# Recognizing a helical surface on a DUF1569 protein

A surface that mixes nonpolar and polar side chains sets a binder two tasks: to cover the nonpolar patches closely, and to compensate the polar groups for the water they lose. The largely helical site considered here, on a bacterial DUF1569 domain-containing protein, is such a surface, with alanines and leucine among glutamines, glutamates and arginine. The binder is an antibody Fv.

Target sequence: MSKLILKNLDEALAELDKIAAKHNVQTVNWSAYRIFQHCAQTIAYSMTGYPAQKPKWLQWTIGKLAIFKFLRQGYMSHDLAAPVPGSPALQTEGTTAEGIALLRETIQQFKAFEKPLQPHLFFGTLSKQEYDQYFAMHLADHLSEVKY

Starting Fv: VH: QVQLQQSDAELVKPGASVKISCKASGYLLDTFPMHWAKQKPEQGLEWIGYIMIYDGETKYNEKFKGKATLTADKSSSTAYMQLNSLTSEDSAVYFCKRGLLIHWGQGTTLTVSS VL: DIQMTQSPASLSVSVGETVTITCRASENIKNNLAWYQQKQGKSPQLLVYAASLFMDGVPSRFSGSGSGTQYSLKINSLQSEDFGSYYCQHYYTPPYTFGGGTRLEIK

The predicted pose of the binder on its target:
């Protein structure tokens, strides 16, 4: 089984279209709705600000090394059960279609967003292109727990 | 389940102002924008704008600049739309929406008496 | 701003007929198009997102299609519960404008 590689949000959108066409989506831990809501929440915070920030010295050191590694290799691994620190609890009830619709609209809002983006809680300041790639890798990692 | 509860119907005189509320259950106001739309009878829907609750950023349809003012109170999970200098053209049903696509409030009917 | 031109504005049809509603965007919206159904006295309900992807519970007689600037919603073998108003909306860049709407009435 090869690891899913999504290079950017356009590829993420195409992958979401594949999932939307399926009638038997199964997950390991979080529901598909919760996964997609979490991914959308992560994107939304790049525009509005993450509720908690790691210390800047950590962002400037370990955070930057981590994102540089992920961007170079084109994939990431992280704790798939970790919510965004300081965020409100995710809604647990919803359909896969509702989750995909939310995530797609959030991706499109991000693409159209022209104001300065907020620093990532761990990686610190990212460019729009770096965020685009990060969000795609983040979704791809969560999709390791989704069969479709 | 995400729910949006809008304030009751309003009957107001021309020239007055009104403030319509939209209370969200859950975390809607902090994470995703609140959108507003206007619908007159026998006419289509018009997008008014949105508010990004966390930083107060708004985006308005040019048609509604100066007519509508969007605000929010994070502590009460409530978004507000104030409509100023009311005329009969402002008589409509107004909807709030979580995000752009899925969750609509029940609508608030505004009647501006002549 | 992106203008959405929806046609027809109204349509009087019988149960069992096939109808097509169209939306034209003034510029490429890259499939960022939604279709809503609104029953009398109710809030709009999302039927279609991304031009062709359906919400749960939407009957198979509905189909969404299109790309670029041209989009359509087709209802095959229309049923009595399908009467109401239909709206398209783009969600590409603000302002997120709606089409003018289509009132679908029983003949």
């Amino acid at each position: 089984m090869s690891k899913l590689i999504l290079k950017n949000l356009d590829e993420a959108l195409a992958e979401l279209d594949k999932i939307a066409a399926k009638h038997n989506v199964q997950t390991v831990n979080w529901s598909a709705y919760r996964i997609f809501q979490h991914c959308a929440q992560t994107i939304a915070y790049s525009m509005t600000g993450y509720p908690a920030q790691k210390p800047k010295w950590l962002q400037w050191t370990i955070g930057k090394l981590a994102i540089f590694k992920f961007l170079r290799q084109g994939y990431m691994s992280h704790d798939l059960a970790a919510p965004v620190p300081g965020s409100p609890a995710l809604q647990t009830e919803g359909t896969t279609a509702e989750g995909i619709a939310l995530l797609r609209e959030t991706i499109q809002q991000f693409k159209a967003f022209e104001k300065p983006l907020q620093p990532h809680l761990f990686f610190g300041t990212l460019s729009k292109q770096e965020y685009d790639q990060y969000f795609a890798m983040h979704l791809a990692d969560h999709l390791s727990e989704v069969k479709y | 389940q995400v729910q949006l509860q809008q304030s009751d119907a309003e009957l107001v005189k021309p020239g007055a102002s009104v403030k319509i509320s939209c209370k969200a259950s859950g975390y809607l106001l902090d994470t995703f924008p609140m959108h507003w739309a206007k619908q007159k009878p026998e006419q289509g829907l018009e997008w008014i704008g949105y508010i990004m609750i966390y930083d107060g950023e708004t985006k308005y349809n040019e048609k509604f600049k100066g007519k509508a003012t969007l605000t929010a109170d994070k502590s009460s999970s409530t978004a507000y739309m104030q409509l100023n200098s009311l005329t009969s053209e402002d008589s409509a049903v107004y909807f709030c929406k979580r995000g752009l696509l899925i969750h609509w409030g029940q609508g608030t009917t505004l009647t501006v008496s002549s | 701003d992106i203008q959405m031109t929806q046609s027809p504005a109204s349509l009087s049809v019988s149960v069992g007929e096939t109808v097509t509603i169209t939306c034209r965007a003034s510029e490429n919206i890259k499939n960022n198009l939604a279709w809503y159904q609104q029953k009398q006295g109710k809030s709009p309900q999302l039927l279609v997102y991304a031009a062709s992807l359906f919400m749960d519970g939407v009957p198979s007689r509905f189909s969404g299609s299109g790309s670029g600037t041209q989009y359509s919603l087709k209802i095959n073998s229309l049923q009595s519960e399908d009467f109401g108003s239909y709206y398209c909306q783009h969600y590409y860049t603000p302002p997120y404008t709606f089409g003018g709407g289509t009132r679908l009435e029983i003949k």

All structures and effects on binding described here come from computation, not from laboratory measurement. Antibody residues are labelled HC (heavy chain) or LC (light chain) and numbered sequentially along each chain; residues without a label belong to the target. Each mutant is made from, and compared with, the best design so far.

## HC Thr31→Ile

HC Thr31, in CDR-H1, rests against Gln41. With isoleucine in its place, the Fv is predicted to be a much weaker binder. The new side chain reaches Ala44 and Tyr45 as well, but HC Phe32 loses Gln41, and the backbone of LC Tyr92 loses its hydrogen bond to Gln108. The local gain seems to come at the expense of other contacts, and threonine stays.

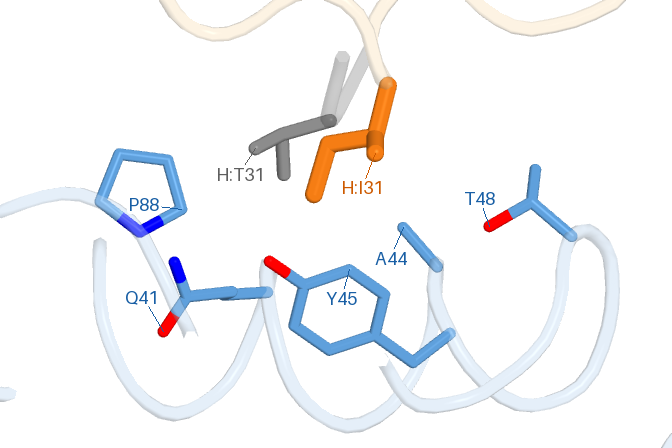
HC Thr31→Ile near Gln41, Ala44 and Tyr45, with the old side chain in gray, the new one in orange and target residues in blue. The close-ups each come from a single predicted structure, whose polar contacts are dashed; the description keeps to bonds found in a majority of the models.

## HC Thr31→Phe

Here an aromatic ring replaces the same threonine beside Gln41. The mutation renders the modelled binder far less sticky. The ring touches only Ala44, the Fv shifts, HC Phe32 leaves Ala40 and Gln41, and HC Leu101 loses its backbone hydrogen bond to Glu105. In this setting, extra bulk probably competes with HC Phe32 for the same patch.

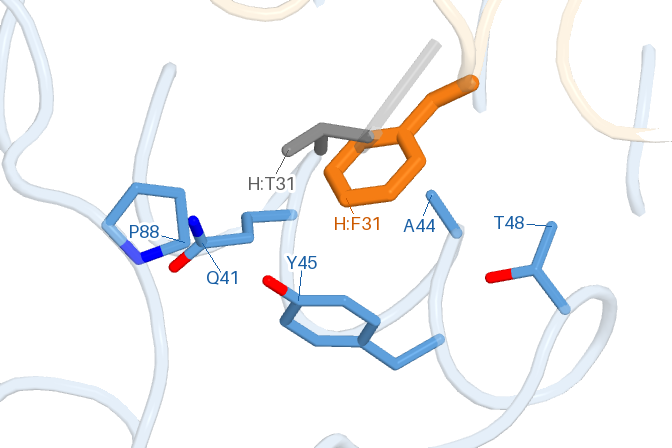
HC Thr31→Phe, with Gln41, Ala44 and Tyr45.

## HC Met52→Phe

HC Met52, in CDR-H2, lies against Thr48. Phenylalanine here stabilizes the predicted complex and is carried forward. The ring keeps Thr48 and adds Met47, plausibly because it offers a broader, less flexible nonpolar face than methionine.

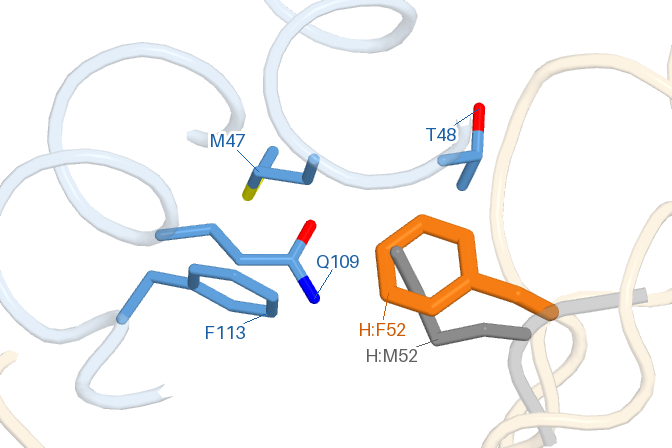
HC Met52→Phe, with Met47, Thr48, Gln109 and Phe113.

## HC Thr31→Ile with HC Phe52 in place

HC Thr31 still contacts Gln41 in the updated design. Isoleucine again impairs predicted binding severely and is set aside. It covers Gln41, Ala44 and Tyr45, while HC Phe32 loses Gln41 and Ala44, which supports the idea that these neighbors compete for space.

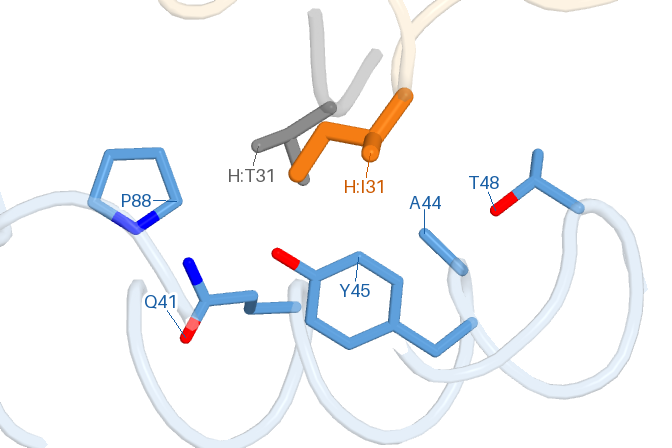
HC Thr31→Ile beside Gln41, Ala44 and Tyr45.

## HC Tyr54→Phe

HC Tyr54 only grazes Thr48 and Gly49. When its hydroxyl is removed, predicted binding stays about where it was. Phenylalanine settles against Thr48, and the hydroxyl appears to contribute little. Tyrosine is retained.

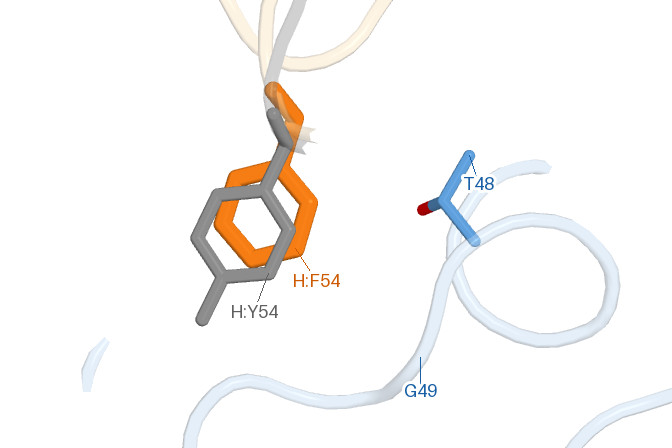
HC Tyr54→Phe, with Thr48 and Gly49.

## HC Leu101→Phe

HC Leu101, in CDR-H3, meets Glu105 through both packing and a backbone hydrogen bond. The phenylalanine mutant shows a large loss of predicted affinity. It touches Ala101 and Glu105, but the hydrogen bond is gone, as is the contact of LC Thr93 with Ala112. The ring may pull the backbone away from the carboxylate, so leucine remains.

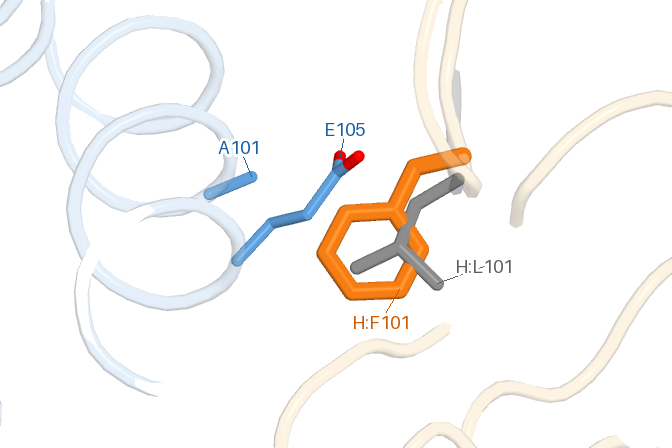
HC Leu101→Phe, with Ala101 and Glu105.

## LC Tyr91→His

LC Tyr91, in CDR-L3, lies across Glu105 and Gln108. Built with histidine here, the Fv is computed to bind far more weakly. The smaller ring only brushes Arg104 and Gln108, LC Tyr92 loses both its hydrogen bond and its packing with Gln108, and HC Leu101 no longer packs against Glu105. A short, polar ring may support the surrounding loops poorly; the mutation is dropped.

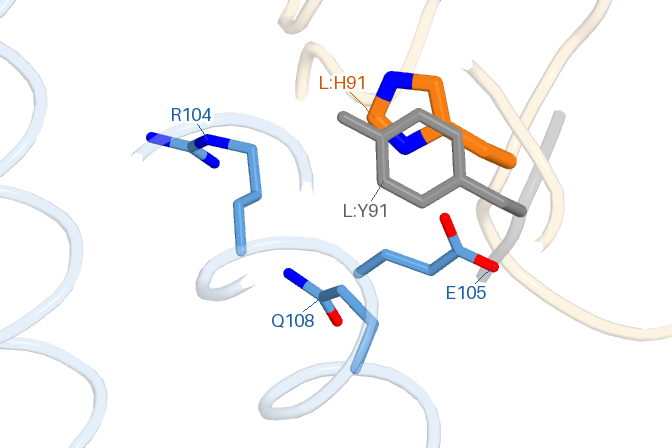
LC Tyr91→His, with Arg104, Glu105 and Gln108.

## LC Ala50→Val

The methyl group of LC Ala50, in CDR-L2, sits against Arg104. Valine makes the binder much less sticky in the prediction. No reliable bound arrangement emerges, so its contacts cannot be described. A branched side chain may simply not fit, and alanine stays.

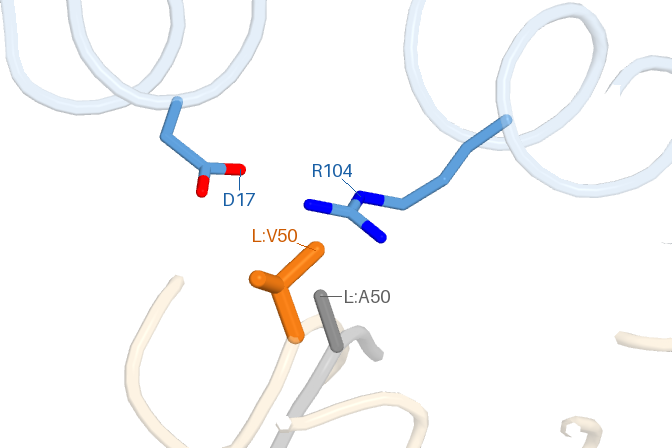
LC Ala50→Val, with Asp17 and Arg104.

## HC Asp55→Gly

HC Asp55, in CDR-H2, presses against Thr48. Removing its side chain stabilizes the modelled complex, and this mutant becomes the best design so far. Glycine makes no lasting contact, but HC Thr31 gains a hydrogen bond to Tyr45. The change may spare the cost of partly burying a carboxylate, or let the loop adopt a more comfortable turn.

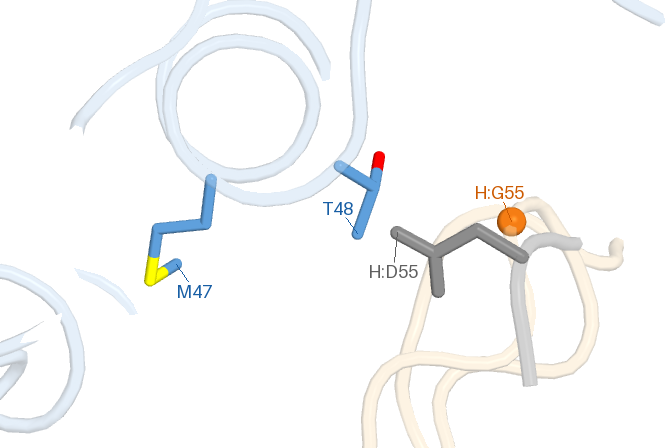
HC Asp55→Gly, with Met47 and Thr48.

## HC Gly99→Lys

HC Gly99, in CDR-H3, is at the very edge of contact with Glu105. Lysine here impairs predicted binding and is not kept. It forms no salt bridge with the glutamate and lies against Leu102 instead, probably leaving its charge uncompensated in nonpolar surroundings.

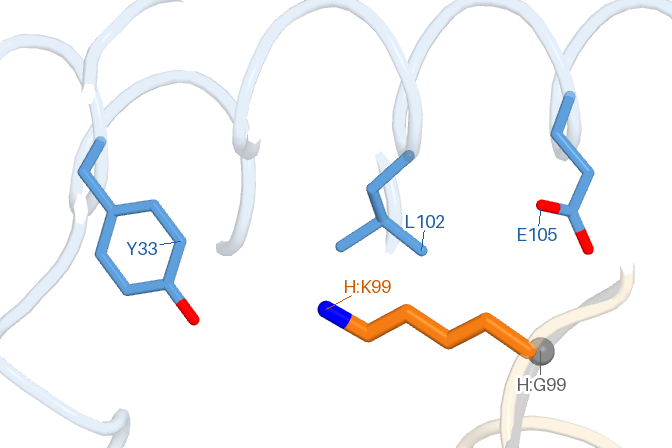
HC Gly99→Lys, with Tyr33, Leu102 and Glu105.

## HC Tyr54→Phe with HC Gly55 in place

HC Tyr54 now lies against Thr48, Gly49 and Pro51. With phenylalanine substituted, computed binding holds roughly steady. Only the Thr48 contact remains, suggesting that the other two are worth little. The tyrosine stays.

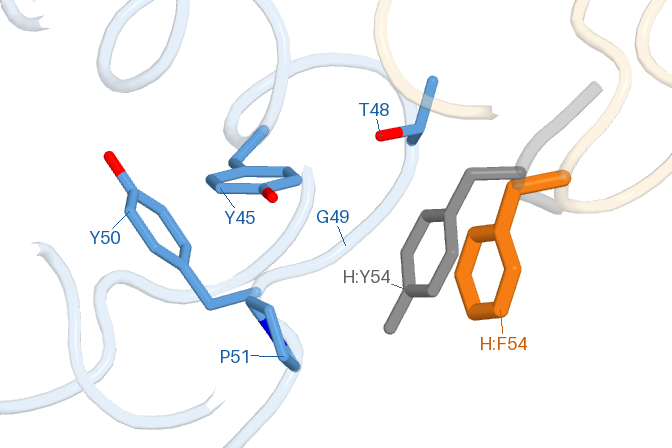
HC Tyr54→Phe, with Thr48, Gly49 and Pro51.

## LC Phe54→Pro

LC Phe54, in CDR-L2, scarcely reaches Ala97. The proline mutant is about level in predicted affinity and is not adopted. Its contact with Ala97 is equally faint, as befits a position on the fringe of the interface.

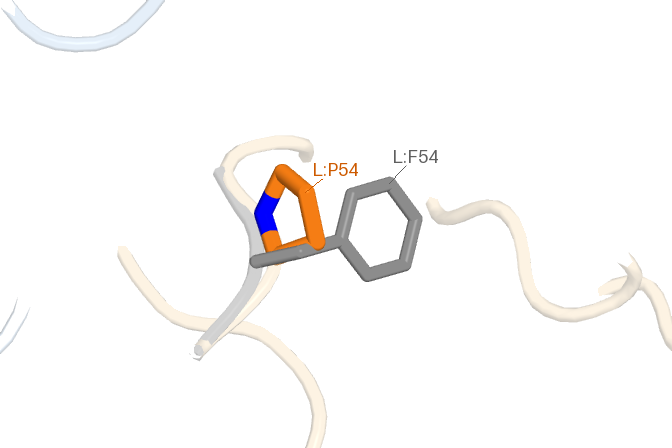
LC Phe54→Pro, with no target residue close enough to be drawn.

## HC Tyr27→Trp

HC Tyr27, in CDR-H1, touches and hydrogen-bonds to Gln91 in a target loop. The tryptophan mutant is predicted to be neither clearly stronger nor weaker. It keeps the packing without the hydrogen bond, which may be exposed enough for water to replace it cheaply. Tyrosine is retained.

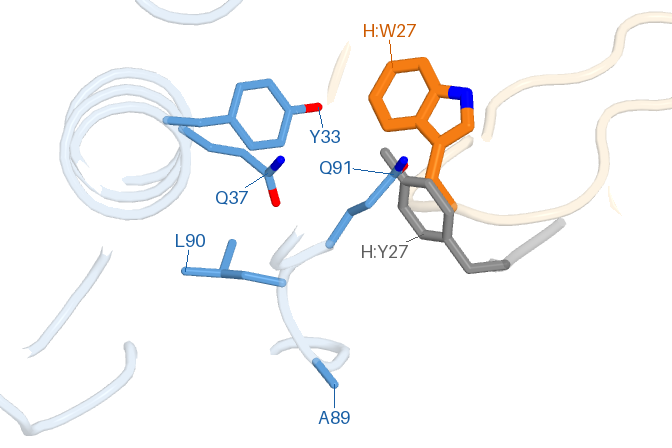
HC Tyr27→Trp, with Tyr33, Gln37 and Gln91.

## HC Pro33→Glu

HC Pro33, in CDR-H1, lightly touches Gln109. Glutamate renders the modelled binder far less sticky and is rejected. It does pack against Gln109 and form a hydrogen bond with it, but HC Phe52 loses Gln109 and HC Tyr54 loses Thr48. The new bond probably cannot pay for burying a charge, disturbing those rings and giving up proline's rigidity.

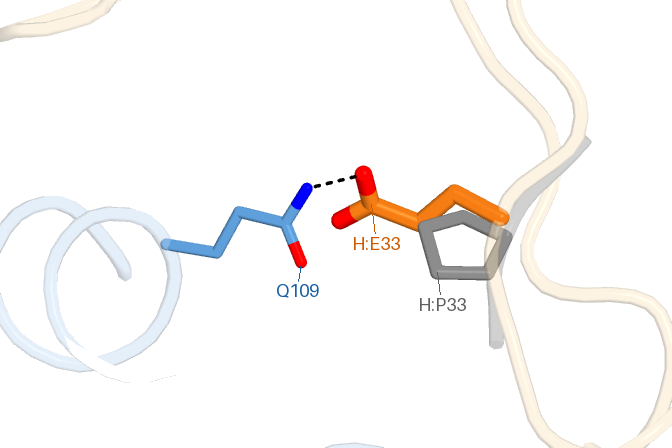
HC Pro33→Glu, with Gln109.

## HC Thr31→Ile/HC Arg98→Leu/LC Tyr91→Met

Before these three mutations, HC Thr31 touches Gln41 and Tyr45 and hydrogen-bonds to the latter, HC Arg98 has no persistent target contact, and LC Tyr91 lies across Glu105 and Gln108. Together they stabilize the predicted complex, and all three are carried forward.

The Fv moves on the target. HC Ile31 now covers Ala40, Gln41, Ala44 and Thr106, while HC Phe32 gives up the first three. HC Asp30 gains hydrogen bonds to Gln41 and Tyr45, and HC Leu28 reaches Leu102. HC Leu98 only skims Glu105, and LC Met91 only skims Gln108.

Isoleucine thus displaces HC Phe32 once more, but this time the loop finds new contacts that may repay the loss. No single mutation can be credited: isoleucine alone is unfavorable in earlier backgrounds, and the other two are not examined separately.

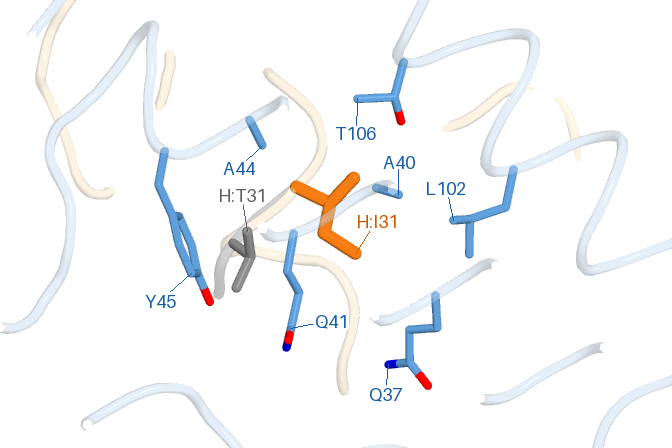
HC Thr31→Ile in the triple mutant, with Ala40, Gln41, Ala44, Tyr45, Leu102 and Thr106.

## LC Asn32→His

LC Asn32, in CDR-L1, rests on Gln108. Histidine does not appreciably move predicted binding, so asparagine stays. The ring keeps the contact and adds a hydrogen bond to Gln108, which may merely replace one with water.

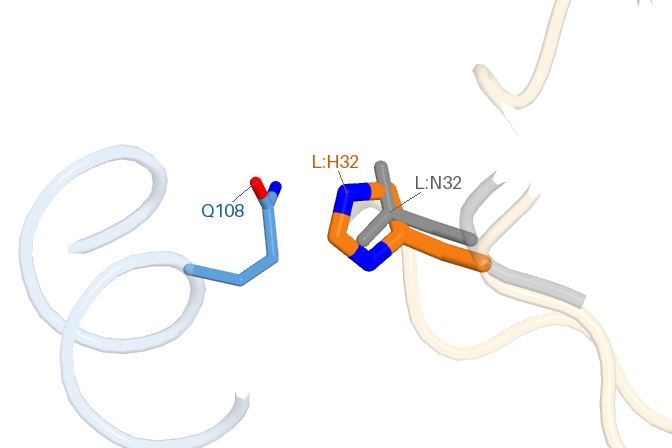
LC Asn32→His, with Gln108.

## HC Tyr27→Lys

HC Tyr27 still lies against Gln91. With lysine here, predicted binding stays much the same, and the mutation is not taken up. Lysine also touches Gln91, while HC Leu28 gains Gln37 and HC Ile31 loses Ala44. Tolerance of both tryptophan and lysine suggests a permissive position at the rim.

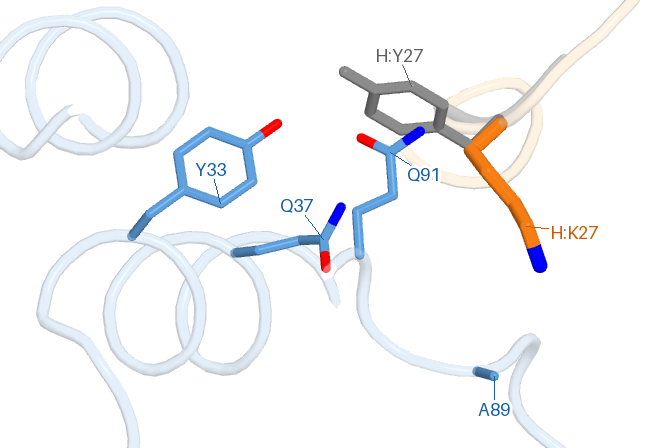
HC Tyr27→Lys, with Tyr33, Gln37 and Gln91.

## The resulting design

The best design overall carries HC Thr31→Ile/HC Met52→Phe/HC Asp55→Gly/HC Arg98→Leu/LC Tyr91→Met. It is predicted to bind far better than the starting Fv, and its interface is modelled with confidence.

Final Fv: VH: QVQLQQSDAELVKPGASVKISCKASGYLLDIFPMHWAKQKPEQGLEWIGYIFIYGGETKYNEKFKGKATLTADKSSSTAYMQLNSLTSEDSAVYFCKLGLLIHWGQGTTLTVSS VL: DIQMTQSPASLSVSVGETVTITCRASENIKNNLAWYQQKQGKSPQLLVYAASLFMDGVPSRFSGSGSGTQYSLKINSLQSEDFGSYYCQHMYTPPYTFGGGTRLEIK

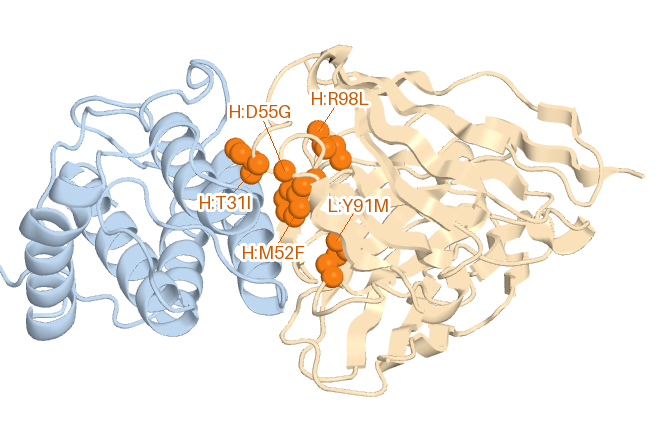
The whole final complex, with the target in pale blue, the binder in pale orange and the side chains that differ from the start as orange spheres.

## What this target asks of a binder

The predictions favor an interface carried mainly by the heavy chain. Nonpolar side chains at HC 28, 31 and 32 cover the surface from Ala40 and Ala44 to Leu102, with HC Asp30 hydrogen-bonding to Gln41 and Tyr45. Isoleucine at HC 31 is favored only in the shifted arrangement seen with HC Leu98 and LC Met91.

In CDR-H2, the models prefer an aromatic ring at HC 52 against Met47 and Thr48, and glycine over aspartate at HC 55. Gln109 is met by HC Pro33, HC Phe52 and a hydrogen bond from HC Tyr50. In CDR-H3, the backbone of HC Leu100 bonds to Glu105, while HC Leu101 covers Glu98 and Ala101. HC 27, HC 54, LC 32 and LC 54 tolerate the substitutions examined.

The predictions disfavor glutamate at HC 33, lysine at HC 99, histidine at LC 91, added bulk at LC 50 or HC 101, and enlarging HC 31 on its own. On this surface, a new contact is expected to help only when it outweighs what its neighbors give up.